# Side-chain replacements in a nanobody against a nitrilase family protein

The target is a nitrilase family protein from Bacteroidota: MSILKVAITQFNIAWKDKQANFTKIEELLAGKQADLVVLPEMFQTGFCTDDAAIAETMEGESIVWIQEFSKEMDAAVCGSLAIKEEGVIYNRLIMASKGEVVGHYDKTHLFGMGGEPEHIAPGSSKVDMVVQDFKIRTTVCYDLRFPYTSFNDSEYDILLNVANWPSARITHWDVLLQARAIENQAYVIACNRVGEQLDKDGKAFYYPGHSSVYSPSGEQLAHSLKEEVIEISLDKKEIETTREKLPFLKDRRM

The starting nanobody, numbered sequentially along its chain, is: QVQLQESGGGLVQAGGSLRLSCAVSGSIFRIDAMGWYRQAPGKQREFVASIASRGLTDYRDSVKGRFTISRDNAKNTVYLQMNSLKPEDTAVYYCNAVVRLPDDPDYAPVYWGQGTQVTVSS

The two are predicted to dock like this:
């Protein structure tokens, strides 16, 4: 019987202050045990897409940090950051385990209203990653709006989304996460940041959190509106039971 | 001009109750969320409670079960009912609101009140 212990790290990201963000994550997770630690989109800087100086190579300090932290936690650790590769910048979700990068996913659907496509290139592939015996579909923020990215064509167990999703459209976040769990008969794990952020014009706006976990039947199992770590255990038997009782996935047509 | 006005603070004996109110006025399209924070002298401002537009709530662990946040959307007002007050609850209490403005409905800035003093004597 497989159980996955998950720690979802909803925190107030310090703008472009990587060391402060590493320290905050370490403090929030101190003394906790998990099989999978989830960090928000662009966890070390915030959603900064117009400053090439924050982008790192796959050998950069944030990659070294997530590798070392995965050893310290004895866990898979994931989150996204800006990665420059051969002159091109991606919004790249990294998964590290046992001191090594074990996979990555590049955000496919870039946020046009925020100018992300002007400086960031889109990814081209859906990516499933495995932690223990759980298959995890990885998505980043805006990908949530596009059901093709989440379509369960691989029999994945968990849909993962890491985000900087602002308050103005938080109702869409809530509804879409639940819908994705129901239609794909999978757990949904969603990790958003919290807190106030100034834009380039000095205006303040807000990230409300709403990090959440949904069951394969769409029940909300956890949520948060504050800076904290959500700890929850996911049971693979719940996925199996839901799909046995309501065998909808076999009727998919693509 | 969006303004937040807190009321209901004061001095109370340990074990007592207070009800704080915070009203939002000005030119607004919608209030997406409201919350309460507090700051004791020499300490950092800390989260107390928040309520989203659809009624989802959250609390600091140390106040859960004692404090209740609620909102009246018709009056653009948030309340904090504080029961079983302890001396460690002594602080200036600030409300905030995530507000959508009429001329920028995709932009939701955060506004803060001036604060109201709560003092719990032992």
């Amino acid at each position: 019987m497989s159980i996955l212990k998950v720690a979802i790290t909803q925190f107030n990201i310090a703008w472009k202050d990587k060391q402060a963000n590493f320290t905050k994550i370490e403090e929030l997770l101190a003394g906790k045990q998990a099989d999978l630690v989830v960090l928000p989109e662009m966890f070390q800087t915030g959603f900064c897409t117009d400053d090439a100086a924050i982008a790192e190579t796959m050998e950069g300090e944030s990659i070294v940090w997530i590798q070392e932290f995965s050893k310290e936690m004895d866990a898979a650790v994931c989150g996204s950051l800006a990665i420059k590769e051969e002159g091109v910048i991606y919004n790249r979700l990294i998964m590290a385990s046992k001191g090594e990068v074990v996979g990555h996913y590049d955000k496919t659907h870039l946020f046009g209203m925020g100018g992300e496509p002007e400086h960031i290139a889109p990814g081209s592939s859906k990516v499933d990653m495995v932690v223990q015996d759980f298959k995890i579909r990885t998505t980043v923020c805006y990908d949530l709006r596009f059901p093709y990215t989440s379509f369960n064509d691989s029999e994945y167990d968990i849909l993962l989304n890491v985000a900087n999703w602002p308050s103005a459209r938080i109702t869409h976040w809530d509804v879409l996460l639940q819908a994705r769990a129901i239609e794909n008969q999978a757990y949904v794990i969603a990790c958003n940041r919290v807190g106030e952020q100034l834009d380039k014009d000095g205006k303040a706006f807000y990230y409300p959190g709403h990090s959440s976990v949904y069951s394969p039947s769409g029940e909300q199992l956890a949520h948060s509106l504050k800076e904290e770590v959500i700890e929850i255990s996911l049971d693979k038997k719940e996925i199996e039971t839901t799909r046995e009782k309501l065998p909808f996935l076999k009727d998919r047509r693509m | 001009q969006v303004q937040l006005q807190e009321s209901g603070g004061g001095l109370v004996q340990a074990g007592g109750s207070l009800r704080l109110s915070c009203a939002v006025s000005g030119s607004i399209f919608r209030i997406d969320a409201m919350g309460w924070y507090r700051q004791a002298p020499g300490k950092q401002r800390e989260f107390v409670a928040s309520i989203a537009s659809r009624g989802l709530t959250d609390y600091r662990d140390s106040v859960k079960g004692r404090f209740t946040i609620s909102r009246d959307n018709a009056k653009n007002t948030v309340y904090l009912q504080m029961n079983s007050l302890k001396p460690e609850d002594t602080a200036v209490y600030y409300c905030n609101a995530v507000v959508r403005l009429p001329d920028d409905p995709d932009y939701a800035p955060v506004y803060w009140g001036q604060g109201t003093q709560v003092t719990v004597s032992s």

All structures and binding outcomes here are computed rather than measured.

## Design 1: S50G+T57P+D106H

In the binder's CDR2, S50 grazes target L225 and the T57 backbone hydrogen-bonds to target H223. In CDR3, D106 forms a salt bridge with target R169. Predicted binding deteriorates versus the start, which remains the working design. No reliable pose emerges. Proline lacks a backbone NH and histidine lacks a negative charge, so either could be responsible.

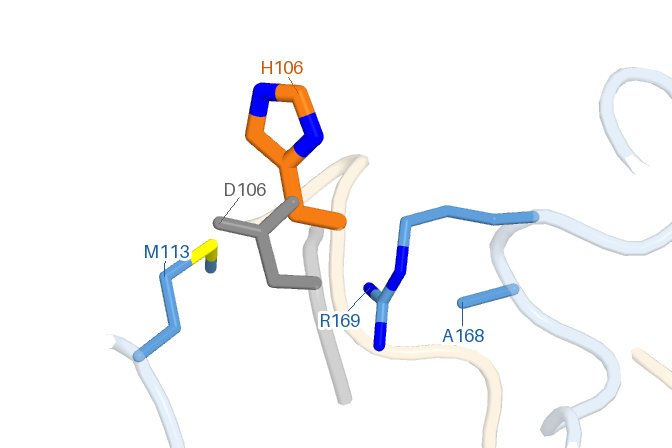
D106H is shown with the old side chain gray, the new one orange, and target M113, A168 and R169 blue. Each close-up shows one of several predicted models, with close polar atoms joined by dashes; some don't hold up in repeat predictions, and the text doesn't count them.

## Design 2: D58L

CDR2 residue D58 hydrogen-bonds to the backbone of target L225 and pairs with target K226, although the target's acidic E228 lies nearby. The binder with D58L is predicted to underperform the working design. Its placement is uncertain, but losing these polar contacts probably outweighs any relief from repulsion.

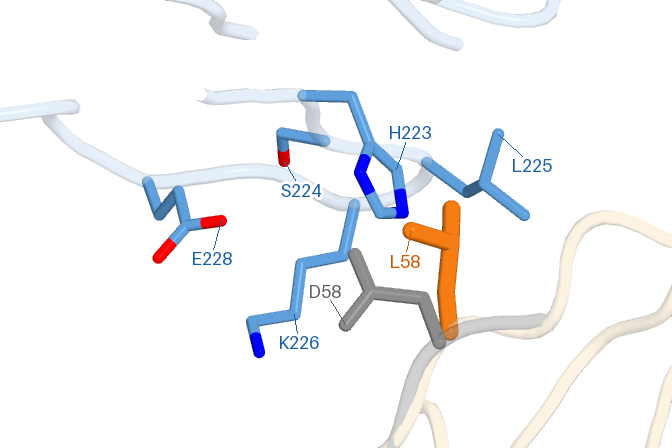
D58L is overlaid on the earlier pose beside target L225, K226 and E228.

## Design 3: Y107E

Y107, in CDR3, rests against target K203. Y107E is expected to lower affinity. Glutamate might seem a natural partner for lysine, yet no dependable complex is modelled, and the contacts leave the loss unexplained.

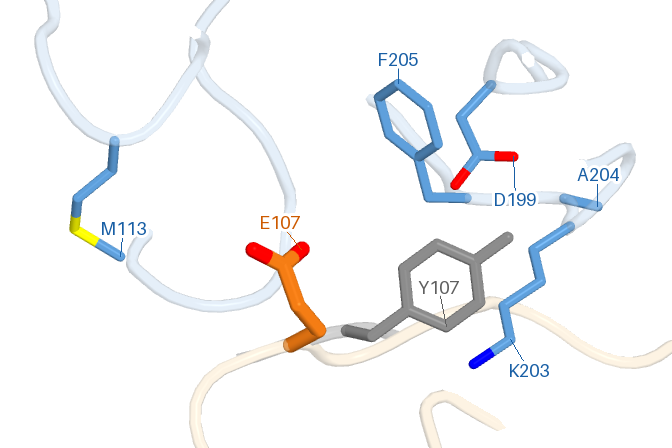
Y107E appears with target D199, K203 and F205.

## Design 4: S50T+D106G+Y107E

Binder S50 brushes target L225, while D106 and Y107 meet target R169 and K203, respectively. Under this variant, interaction is predicted to be disfavoured. The new contacts are unresolved. Y107E is already unfavourable alone, and removing the D106 charge may add to the cost.

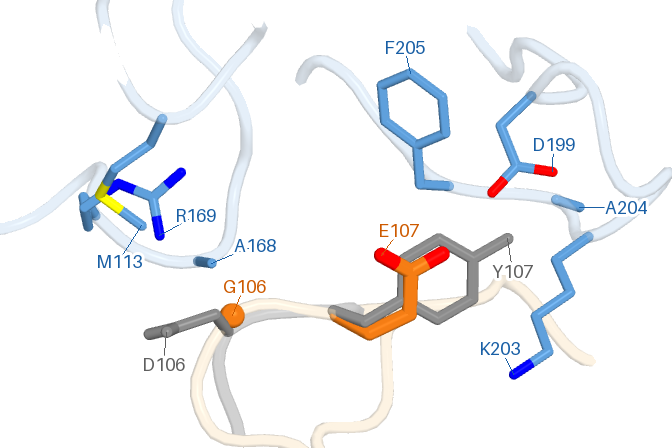
D106G+Y107E is overlaid on the earlier pose near target R169 and K203.

## Design 5: D58V

Valine replaces the binder aspartate that engages target L225 and K226. With D58V, the complex is expected to form less readily. No clear pose results. Like leucine, valine offers neither a charge nor a side-chain hydrogen bond, which likely explains the loss.

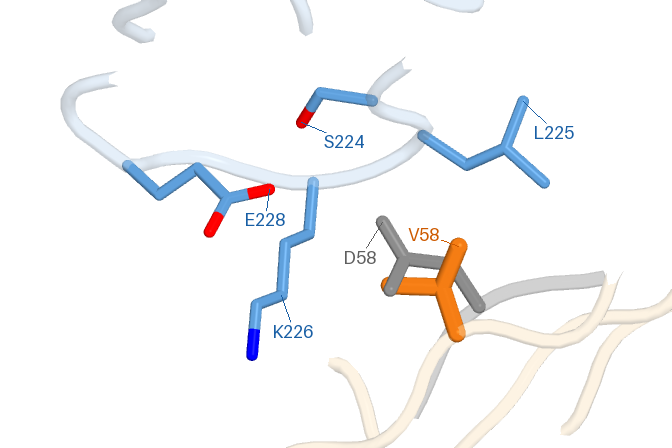
D58V is drawn with target L225, K226 and E228.

## Design 6: D32E+D58G+Y59D

D32 in CDR1 lightly touches target S167 and A168. Binder D58 and the Y59 backbone both hold target K226. These replacements leave a weaker predicted binder, with no settled placement. Losing the D58 carboxylate is a plausible cause, though the effects cannot be separated.

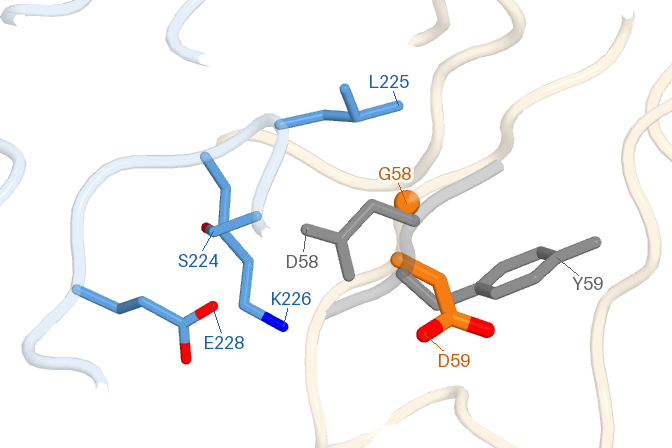
D58G+Y59D is superimposed on the earlier pose by target L225, K226 and E228.

## Design 7: P109W

CDR3 residue P109 skims target A204 and F205. With tryptophan, modelled binding deteriorates versus the working design. The pose is uncertain; the large ring may not fit, or the loop may need proline's rigidity.

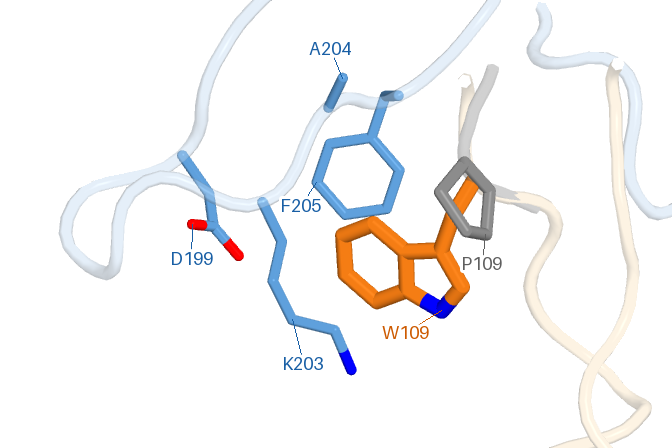
P109W is shown near target K203, A204 and F205.

## Design 8: D58E+D106E+A108W

Binder D58 and D106 pair with target K226 and R169, while A108 in CDR3 sits loosely among target S167, A168 and A204 to Y206. This binder is predicted to underperform the working design, and it cannot be placed reliably. Both charges survive, so longer acids or tryptophan's bulk may be the problem.

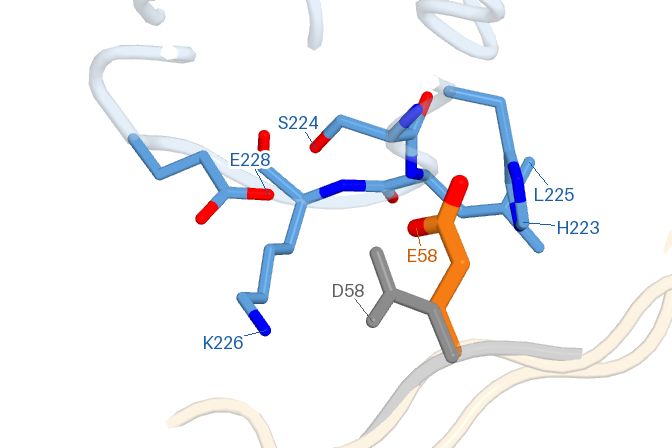
D58E is laid onto the earlier pose beside target L225, K226 and E228.

## Design 9: Y107S

Serine replaces the CDR3 tyrosine that leans on target K203. Y107S is expected to raise affinity greatly, and this becomes the working design.

S107 still touches target K203. Elsewhere, binder D32 gains a hydrogen bond to target S167 and binder S50 settles against target L225, although framework D61 loses its salt bridge to target K226. Gains across other loops suggest that a small, neutral residue here lets the whole nanobody seat better.

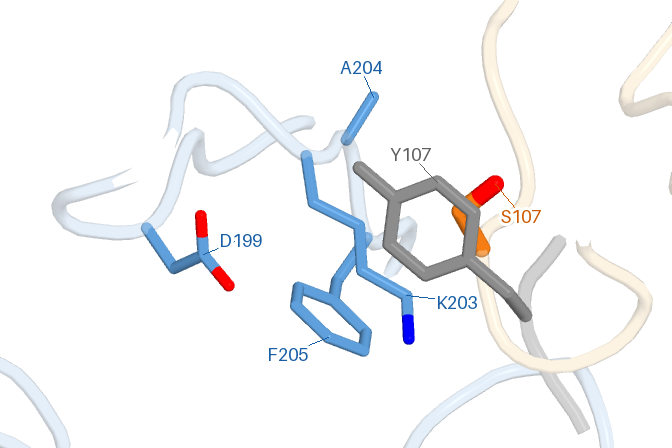
Y107S appears beside target K203, A204 and F205.

## Design 10: P109Y

In the working design, P109 now lies against target A204. Under P109Y, interaction is predicted to be strongly disfavoured. No trustworthy pose emerges. As with tryptophan, an aromatic ring may crowd the site or alter the loop shape that proline maintains.

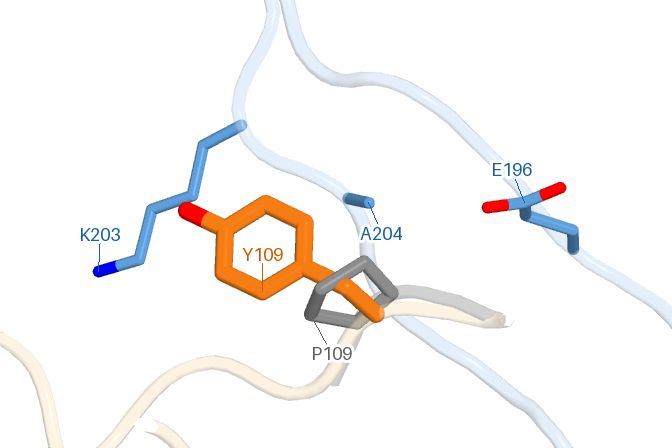
P109Y is overlaid on the earlier pose near target E196, K203 and A204.

## Design 11: D32Q+L56I+S107Y

Binder D32 hydrogen-bonds to target S167, L56 in CDR2 contacts target H210 and H223, and S107 meets target K203. With these replacements, the complex is expected to form far less readily. Its geometry is unresolved. Restoring tyrosine probably undoes the earlier gain, so little can be concluded about D32Q or L56I.

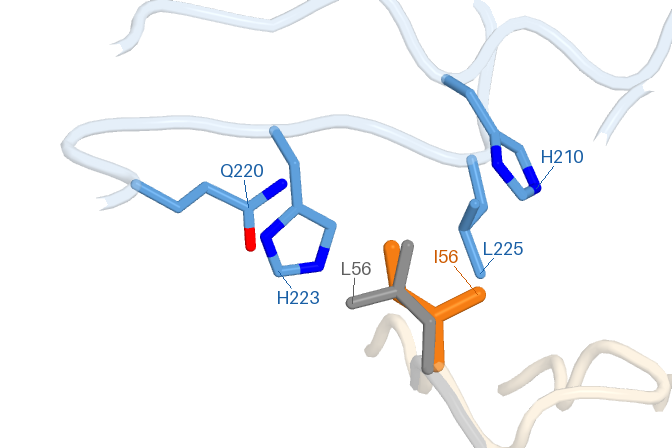
L56I is superimposed on the earlier pose by target H210, H223 and L225.

## Design 12: D58E

Binder D58 still bonds to the target's L225 backbone and K226 side chain. D58E leaves a much weaker predicted binder, without a dependable pose. Glutamate keeps the charge but adds a methylene group, suggesting that this site needs aspartate's reach as well as its acidity.

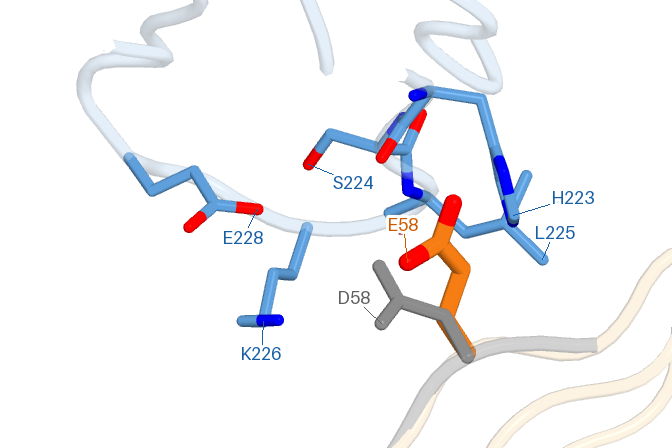
D58E is laid onto the earlier pose with target S224, L225, K226 and E228.

## Design 13: R100W

R100 in CDR3 rests on target A168. With R100W, computed binding deteriorates sharply versus the working design. The new contacts are unclear, but a rigid indole may not fit where a flexible side chain does.

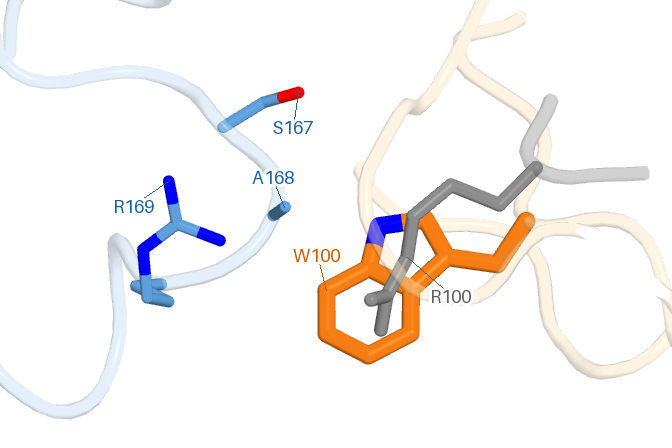
R100W is drawn with target S167, A168 and R169.

## Design 14: L56A

Alanine replaces the binder leucine lying against target H210 and H223. The binder with L56A is predicted to outbind the working design, so the replacement is carried forward alongside Y107S.

A56 only grazes target H223 and L225, and binder T57 loses its backbone hydrogen bond to target H223. However, binder D61 regains its salt bridge with target K226, and binder S107 hydrogen-bonds to the backbone of target A204. Trimming the side chain may trade local packing for a better overall fit.

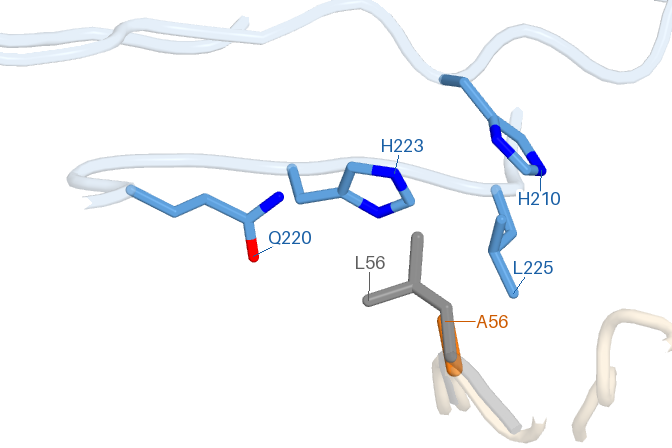
L56A is shown with target H210, H223 and L225.

## Design 15: R100Q+S107G+A108S

Binder R100 touches target A168, and binder S107 contacts target K203 and A204. Binder A108 shares a backbone hydrogen bond with target A204. Together these replacements are expected to raise affinity, and all are kept.

Q100 retains the contact with target A168, while G107 makes only glancing contacts. S108 keeps the bond to target A204 and adds hydrogen bonds to the backbone of target Y206 through its own backbone and hydroxyl. Binder D106 gains a salt bridge with target K203, while binder P109 eases away from target A204. Closer backbone pairing may explain the gain, but no single replacement can be credited.

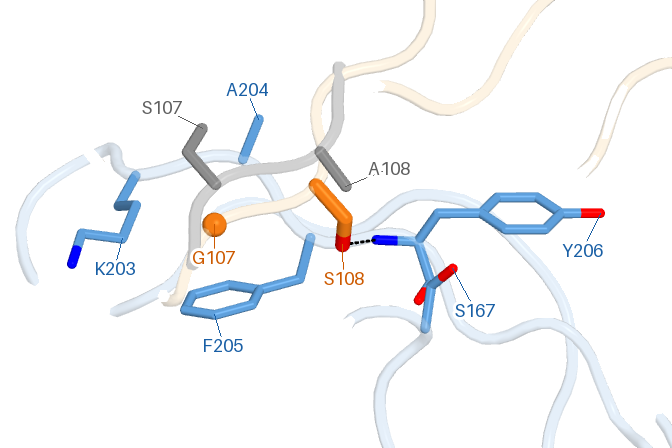
S107G+A108S appears with target K203, A204, F205 and Y206.

## The final design: L56A+R100Q+Y107G+A108S

Design 15 is the best overall, with a confidently modelled interface and far better predicted binding than the start.

Its sequence is: QVQLQESGGGLVQAGGSLRLSCAVSGSIFRIDAMGWYRQAPGKQREFVASIASRGATDYRDSVKGRFTISRDNAKNTVYLQMNSLKPEDTAVYYCNAVVQLPDDPDGSPVYWGQGTQVTVSS

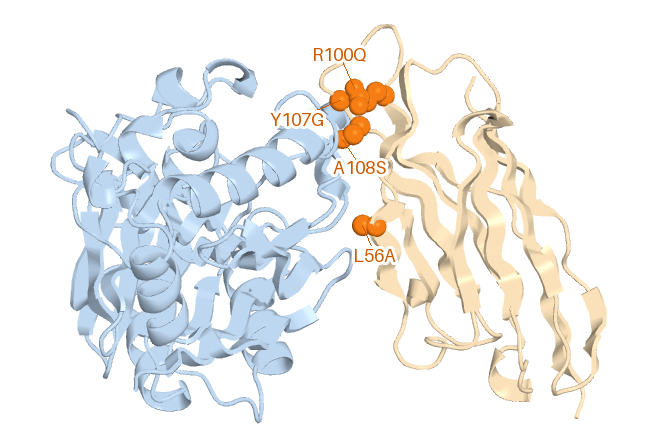
The final complex shows the target in pale blue, the binder in pale orange, and side chains that differ from the start as orange spheres.

## What this target wants from a binder

The predictions favour aspartate at binder position 58, engaging target L225 and K226 with support from binder F47, S50, Y59 and D61. Acidic residues also serve elsewhere: binder D32 bonds to target S167, D104 pairs with target K203, and D106 pairs with target R169 and K203, though none of these is tested alone.

Small, neutral side chains are favoured at binder positions 56 and 107. Serine at 108 and glutamine at 100 suit the interface in combination with glycine at 107. Binder V98 and V110 supply hydrophobic packing against target Y206.

The predictions argue against lengthening binder D58 or making it hydrophobic, placing tyrosine or glutamate at 107, and introducing large aromatics at 100 or 109. Overall, they favour precisely placed polar contacts with compact side chains around them.